# Fitting an antibody to an acyl carrier protein

How can one binder cover greasy side chains while satisfying the polar groups beside them? This site on an acyl carrier protein from a Gemmatimonadales bacterium poses that problem: a helix exposes leucines and a methionine amid serines, loop backbone and acidic residues.

Target: MGDESRISSRVRQLLAQVLDVPPDSIGPGFSADSTGGWTSLNHLMLVSQLESEFEVVFSNQEIGELTSFTAIIEALGRRLDAGT

Starting antibody Fv: VH: EVQLVESGGGLVQPGGSLRLSCAASGFTVSDALMHWVRQAPGKGLEWVASIRVSKGRTYYADSVKGRFTISADTSKNTAYLQMNSLRAEDTAVYYCARTDLGYGRDSGINLDYWGQGTLVTVSS VL: DIQMTQSPSSLSASVGDRVTITCRASQSKNTDLAWYQQKPGKAPKLLIYSDNNLQSGVPSRFSGSRSGTDFTLTISSLQPEDFATYYCQQVNVGYLIITFGQGTKVEIK

This is the structural model for those sequences.
Amino acid sequence: MGDESRISSRVRQLLAQVLDVPPDSIGPGFSADSTGGWTSLNHLMLVSQLESEFEVVFSNQEIGELTSFTAIIEALGRRLDAGT
Amino acid sequence: EVQLVESGGGLVQPGGSLRLSCAASGFTVSDALMHWVRQAPGKGLEWVASIRVSKGRTYYADSVKGRFTISADTSKNTAYLQMNSLRAEDTAVYYCARTDLGYGRDSGINLDYWGQGTLVTVSS
Amino acid sequence: DIQMTQSPSSLSASVGDRVTITCRASQSKNTDLAWYQQKPGKAPKLLIYSDNNLQSGVPSRFSGSRSGTDFTLTISSLQPEDFATYYCQQVNVGYLIITFGQGTKVEIK
Repeated sequence: MGDESRISSRVRQLLAQVLDVPPDSIGPGFSADSTGGWTSLNHLMLVSQLESEFEVVFSNQEIGELTSFTAIIEALGRRLDAGT
Repeated sequence: EVQLVESGGGLVQPGGSLRLSCAASGFTVSDALMHWVRQAPGKGLEWVASIRVSKGRTYYADSVKGRFTISADTSKNTAYLQMNSLRAEDTAVYYCARTDLGYGRDSGINLDYWGQGTLVTVSS
Repeated sequence: DIQMTQSPSSLSASVGDRVTITCRASQSKNTDLAWYQQKPGKAPKLLIYSDNNLQSGVPSRFSGSRSGTDFTLTISSLQPEDFATYYCQQVNVGYLIITFGQGTKVEIK
């Protein structure tokens, strides 16, 4: 169970929806390398949904780094904490 | 059936401007990524720019950033490439192509339909 | 950025030959690869997408495969209409940068 943040829970749901995988399959090691369904097209859709859900606009560098569950959570944490 | 028709190519001097059009039929550009790909005479293919029309989000090759602008007009079902500060190395056939966002869940970004191309010549 | 090295740059073959064209990516991860055929004076035509999926209407003699960073297009029995230039194309999953190989011209011997 662990201490899953609101950010982590929302990211898991978006990944599961976009990539059409069970939310339970998305853990700390989940990445574009570990799943065949994380295509370039699905990445485009995922980034759009993350920006809409969290009301952020990622830089080109950030978009290129949003290729794992952990990387996405860390990037969102930086963006939302900076706003605090 | 899906068709893409490019127009607006021609002869232009270095530093000049030109606007290319890609008229689409058989699908709605809002349901697609639209791409421009160029091919210099006797050379290979080079991606230039893409737009996700429904979001207005644009992507550019480094070689054209700041000089070229991709756009779309959904009321005309047409994509555009505005080319400014043209250089001799921009001389190429410019193709319009698409990626269908509606039916490609298990695929990557591929260019399933292409136009016939329009020639741009940049010469003194 | 991912660079593509396509080989050979040209080849000569006879009708009925098995032809193999290779693209090597600088990275093995996070890539989608497609193959295109282009005949002189014509636009490219999609053959293979997502490494090994045959586009509708493309003859079954065309196939794609992947081993690590090596991507292969195979024509099992070359036909006269297969005389063309072939390009691989990849997209980095993160950056949406589209890159083509330099092309392979297939000529009749």

Both the structures and the verdicts on binding come from computation, not measurement. Numbering runs sequentially along each chain. Binder residues are marked VH or VL, and unmarked residues are the target's.

Initially, the VH loops cover helical L41, L44 and M45, while VL D32 and the backbone of VH I109 hydrogen-bond to S40. Each variant is built on the working design, the best so far, and compared with it.

## VH R52Y; VL N30I, G94P, Y95W

Q: How does binding shift, if at all, with this variant?

A: Predicted binding barely shifts, so the starting design stays. In CDR-L1, VL I30 reaches W38, T39, S40, H43 and T67, where asparagine met A32. In CDR-H2, VH Y52 trades arginine's S48 hydrogen bond and M45 contact for L44. In CDR-L3, VL P94 meets G64 and VL W95 moves from G64 to N60. Gains and losses may cancel.

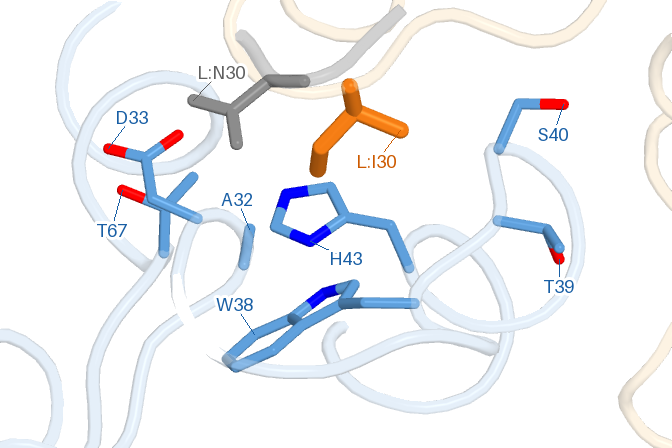
VL N30I near target A32, W38 and H43, with the old side chain gray, the new orange and target residues blue. Each close-up shows one of several predicted models, with close polar atoms joined by dashes; some don't hold up in repeat predictions, and the text doesn't count them.

## VH D100Y; VL K29R, V91K, G94H

Q: Is this variant likely to be stickier toward the target?

A: No, it is predicted to be much less sticky. No reliable binding arrangement emerges, so the cause is uncertain. One possibility is that VL K91 puts a long, charged side chain where valine sat against S40.

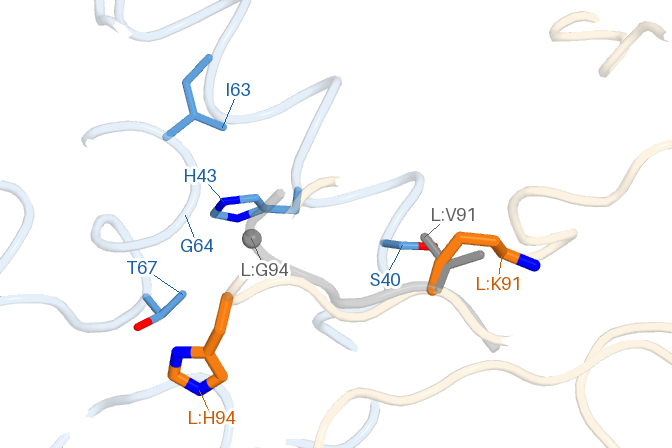
VL G94H and V91K near target S40, H43 and G64.

## VH K55A; VL N30I, Y95W

Q: Does this variant at least match the working design?

A: Yes, it is predicted to surpass it, and becomes the working design. VL I30 keeps A32 and adds W38, T39, S40, H43 and T67, plausibly because its branched hydrocarbon nestles against their rings and methyl groups. VL W95 again meets N60, and VH position 55 has no steady contact before or after. No change can be credited alone.

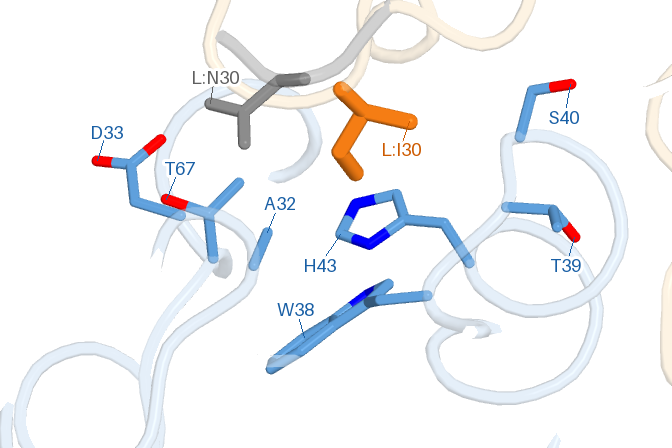
VL N30I beside target A32, W38, T39 and H43.

## VH L101F, G108A; VL I30G

Q: What do these changes do to affinity?

A: They lower predicted affinity sharply. Lacking a side chain, VL G30 gives up isoleucine's whole patch, and VH R105 loses its salt bridge to D20. In CDR-H3, VH F101 gains contact with L41 and L44, apparently too little compensation.

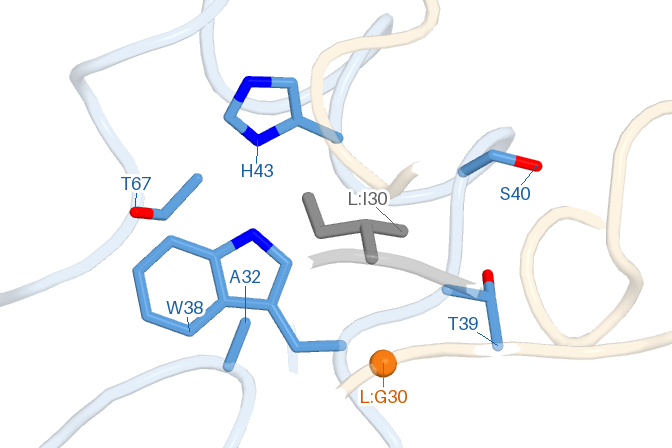
VL I30G near target W38, T39 and H43.

## VH R52Y; VL L33V, L96Y

Q: What does this variant do to binding?

A: It enhances predicted binding and becomes the working design. VH Y52 forgoes arginine's hydrogen bond but lies across L44, M45 and S48. In CDR-L3, VL Y96 reaches L44 and I63, where leucine had no steady contact. Broad rings probably suit this greasy surface, though neither is tested alone. VL position 33 stays off the interface.

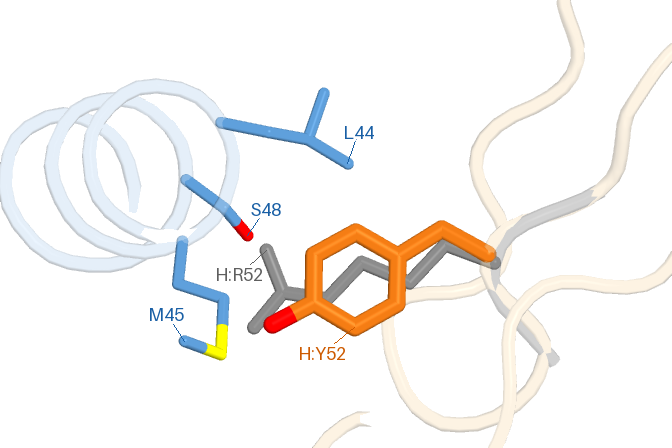
VH R52Y near target L44, M45 and S48, with the old binder laid onto the new pose.

## VH R105Y; VL I30Y, V93S

Q: Does this variant give the target a stronger partner?

A: No, a far weaker one is predicted. VH Y105 touches L19 and D20 but cannot form arginine's salt bridge. VL Y30 retains only A32, suggesting that bulk cannot replace shape, and the small, polar VL S93 loses valine's close fit against S40 and H43.

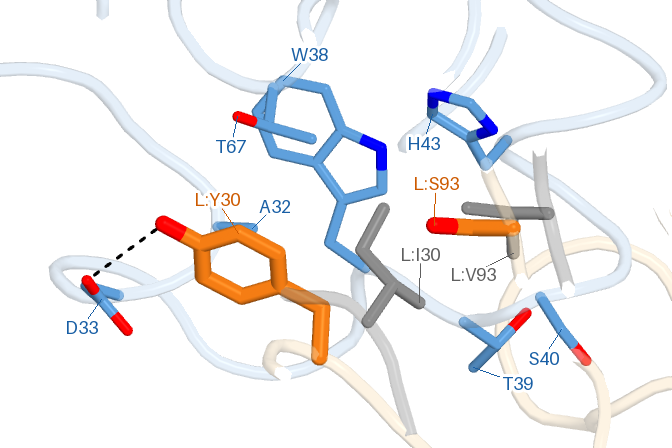
VL I30Y and V93S near target A32, S40 and H43.

## VH R105S; VL I30G, V91T, Y96L

Q: Which way does binding move with this variant?

A: Steeply downward, by prediction. VH S105 keeps the backbone hydrogen bond to N42 but loses the D20 salt bridge. VL G30 leaves its patch empty and VL L96 drops I63. VL T91 settles against S40, seemingly a small return.

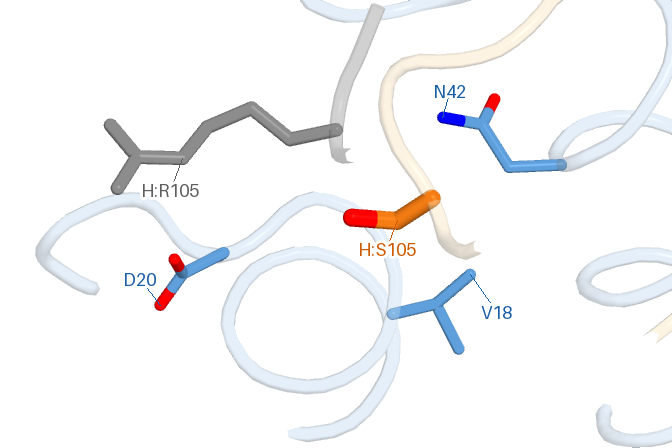
VH R105S near target V18, D20 and N42.

## VH L33R, G108A; VL Y96L

Q: Are these changes likely to make the binder stickier?

A: No, it is expected to be far less sticky. Modelling finds no trustworthy placement, so contacts cannot explain the result. In CDR-H1, VH L33 rested on L44, and a charge may be unwelcome against that hydrocarbon.

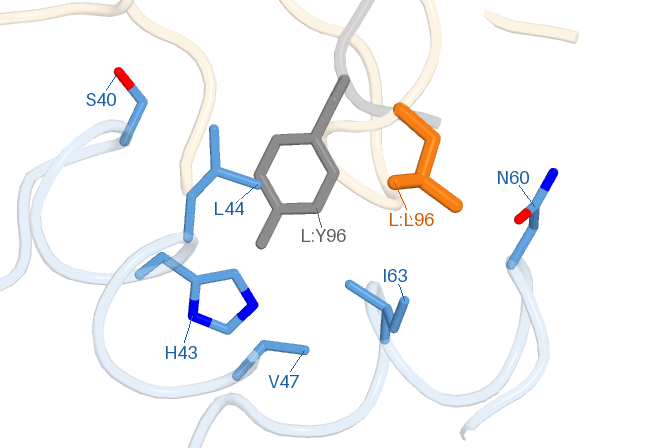
VL Y96L near target H43, L44 and I63.

## VH Y52L; VL I30N, W95S

Q: Is this variant at least as good as the working design?

A: No, it is predicted to fall far short. VH L52 keeps L44 but loses M45 and S48, and VL S95 no longer reaches N60. VL N30 hydrogen-bonds to the A32 backbone, which apparently cannot repay the lost coverage.

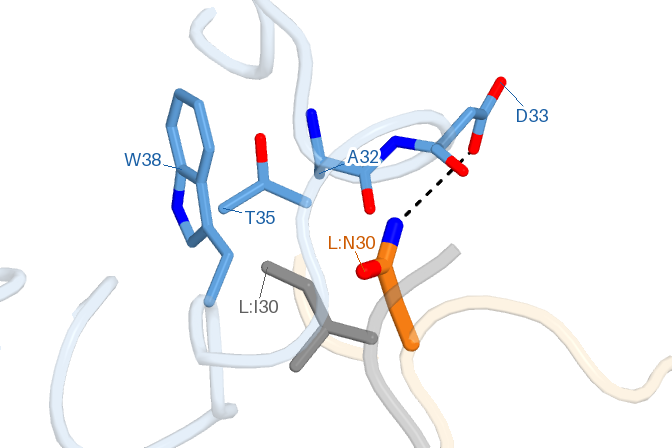
VL I30N near target A32 and W38, with the old binder laid onto the new pose.

## VH L33I, A55V; VL K29I, Y96L

Q: What happens to affinity with these changes?

A: Predicted affinity falls. In CDR-L1, VL I29 adds A32 and D33 to lysine's T67 contact, but VL L96 loses I63. VH I33 only grazes L44, perhaps because its branch sits closer to the backbone than leucine's. VH position 55 remains marginal.

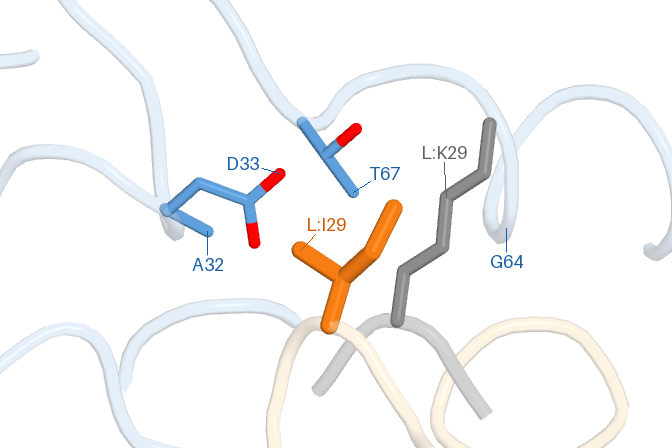
VL K29I near target A32, D33 and T67.

## VH I109R; VL D32N, Y96V

Q: How do these changes affect binding?

A: They severely impair predicted binding. VL N32 loses aspartate's hydrogen bonds to the S40 side chain and backbone, possibly because a neutral amide is a poorer acceptor. VH R109 keeps its backbone bond but no longer fits closely against S40. VL V96 exchanges L44 for N60.

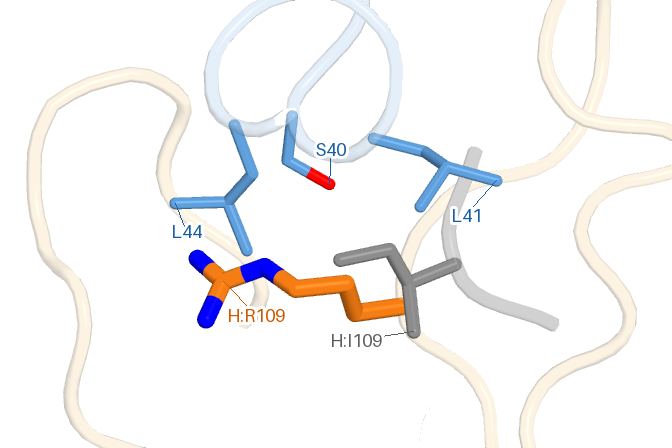
VH I109R near target S40, L41 and L44.

## VH Y52N, L101F, S107D

Q: Would the target find this variant a stronger partner?

A: No, a weaker one is expected. The short, polar VH N52 merely brushes L44, giving up tyrosine's coverage of the helix. VH F101 swaps M45 for L41. VH D107 preserves serine's hydrogen bond to T39, which uses the binder's backbone.

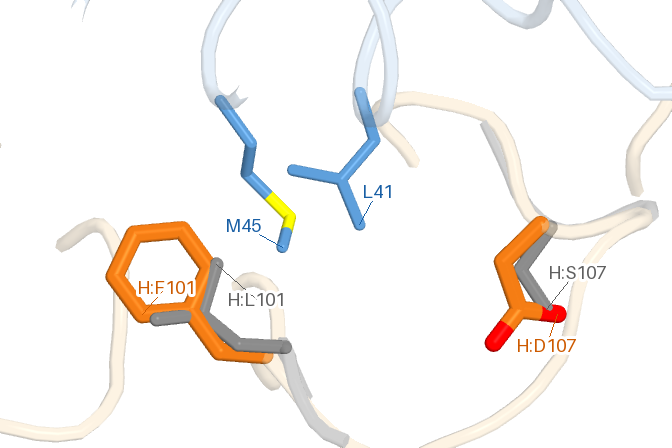
VH S107D and L101F near target L41 and M45.

## VH Y59L, L101K, R105N; VL I30L

Q: Does binding shift with this variant?

A: It shifts far downward in the prediction. VH N105 loses D20 and N42, the charged VH K101 leaves M45, and VH L59 loses a faint L44 contact. VL L30 holds only A32 and T67, suggesting that greasiness alone does not reproduce isoleucine's fit.

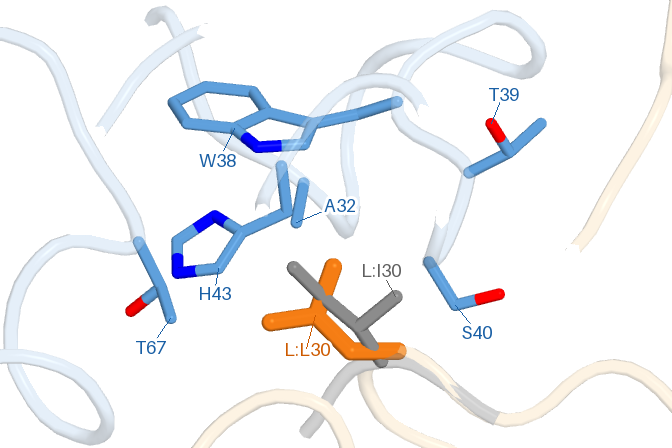
VL I30L near target A32, W38, H43 and T67.

## VH T99I; VL I30N, V93I

Q: Is a stickier binder likely from these changes?

A: No, a much less sticky one is predicted. VL I93 extends to W38 and T39, but VL N30 retreats from that patch and VH I99 loosens threonine's contact with L41. Even a new salt bridge from VL K29 to D33 does not rescue the variant.

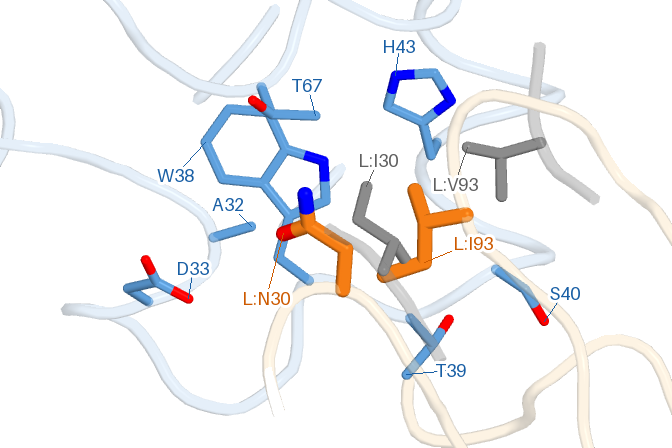
VL V93I and I30N near target W38, T39 and H43.

## VH Y52L, R105A; VL I30N

Q: Does this variant clear the bar set by the working design?

A: No, it is predicted to miss by a wide margin. VH L52 and VL N30 only skim surfaces their predecessors covered, while VH A105 keeps the N42 backbone bond without the D20 salt bridge. All these losses may contribute.

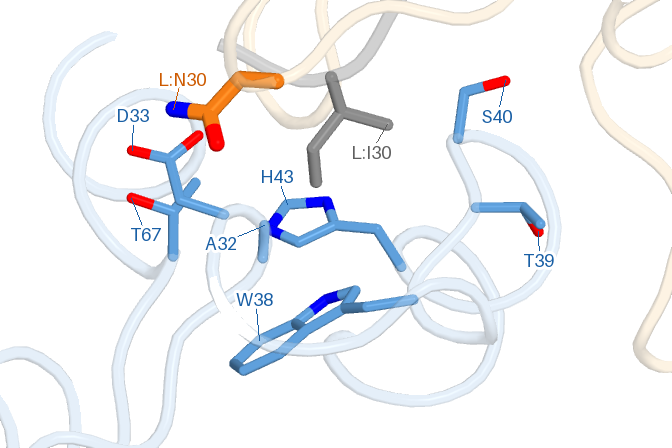
VL I30N near target A32, D33 and T67.

## VH Y59M, D106K, S107A; VL K29I

Q: What does this variant do to affinity?

A: It raises predicted affinity and becomes the working design. VL I29 again adds A32 and D33, now with VH L33 and VL Y96 intact, and VL G94 gains a backbone hydrogen bond to N60. VH A107 keeps the T39 bond. VH M59 and VH K106 make little contact, though added positive charge might suit this acidic target. Individual contributions remain unresolved.

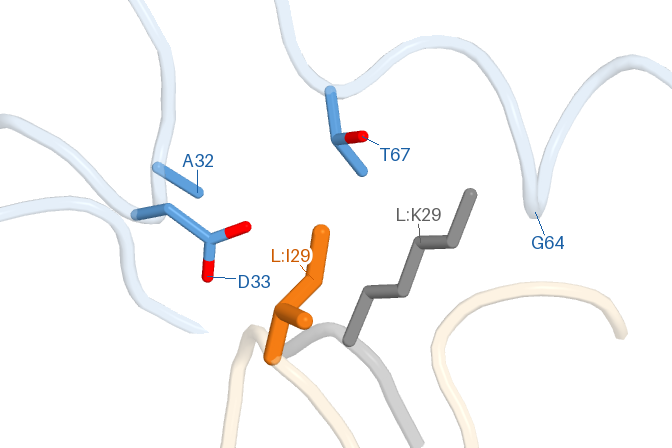
VL K29I beside target A32, D33 and T67.

## VH R105A; VL I29K, Y96L

Q: What effect do these changes have on binding?

A: They impair predicted binding. VH A105 loses arginine's D20 contact and hydrogen bonds to Q17 and N42. VL K29 retains only T67. VL L96 still touches L44 and I63, but has no hydroxyl to make tyrosine's hydrogen bond to H43.

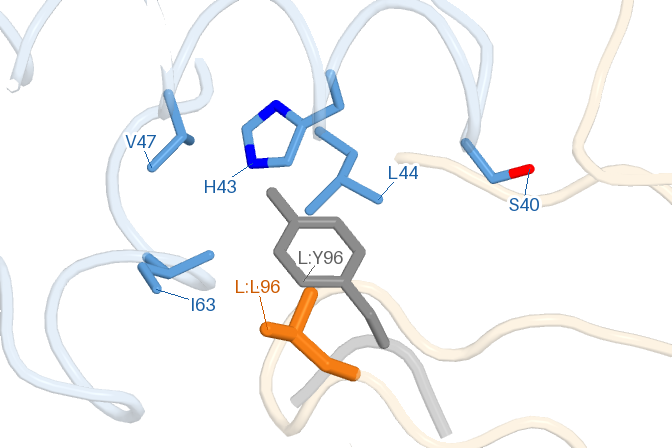
VL Y96L near target H43, L44 and I63.

## VH Y52V, M59L, R105F; VL W95L

Q: Is this variant a stronger partner than the working design?

A: No, it is predicted to be weaker. VH F105 finds V18, L41, N42 and M45 but abandons Q17 and D20. VH L59 gains L44, while VH V52 loses S48 and VL L95 loses N60. The new greasy contacts apparently fail to offset these losses.

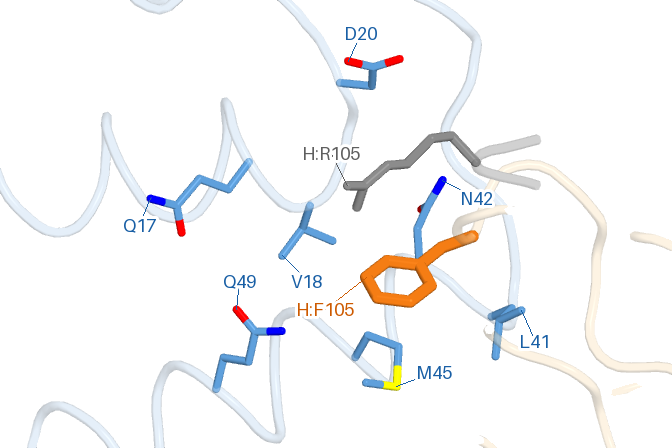
VH R105F near target Q17, V18, D20 and M45.

## What this target wants from a binder

The best design carries VH R52Y, K55A, Y59M, D106K and S107A with VL K29I, N30I, L33V, Y95W and L96Y. It is predicted to bind far better than the start, with a confidently modelled interface.

Final design: VH: EVQLVESGGGLVQPGGSLRLSCAASGFTVSDALMHWVRQAPGKGLEWVASIYVSAGRTMYADSVKGRFTISADTSKNTAYLQMNSLRAEDTAVYYCARTDLGYGRKAGINLDYWGQGTLVTVSS VL: DIQMTQSPSSLSASVGDRVTITCRASQSIITDVAWYQQKPGKAPKLLIYSDNNLQSGVPSRFSGSRSGTDFTLTISSLQPEDFATYYCQQVNVGWYIITFGQGTKVEIK

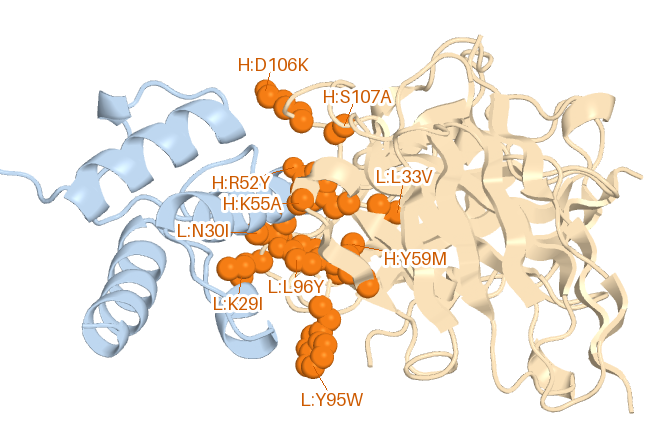
The final complex, with the target pale blue, the binder pale orange and side chains that differ from the start as orange spheres.

Because changes come in groups, each positional preference is an inference. The predictions favor hydrophobic cover over L41, L44 and M45, supplied by VH L33, VH L101 and VH I109, with tyrosines at VH 52 and VL 96 extending to S48 and I63. They favor isoleucine at VL 30 against A32, W38, T39 and H43, flanked by VL I29 and VL V93, and a large ring at VL 95 to reach N60.

The favored polar anchors are VL D32 at S40, VH R105 near Q17 and D20, and VH R57, which pairs with E51 but is never varied. VH 107 bonds through its backbone and accommodates alanine.

The predictions argue against shrinking the two tyrosines, replacing VH R105 or VL D32, or putting charge at VH 33, 101 or 109. Every variant that replaces VL I30, even with leucine, is predicted to bind far worse.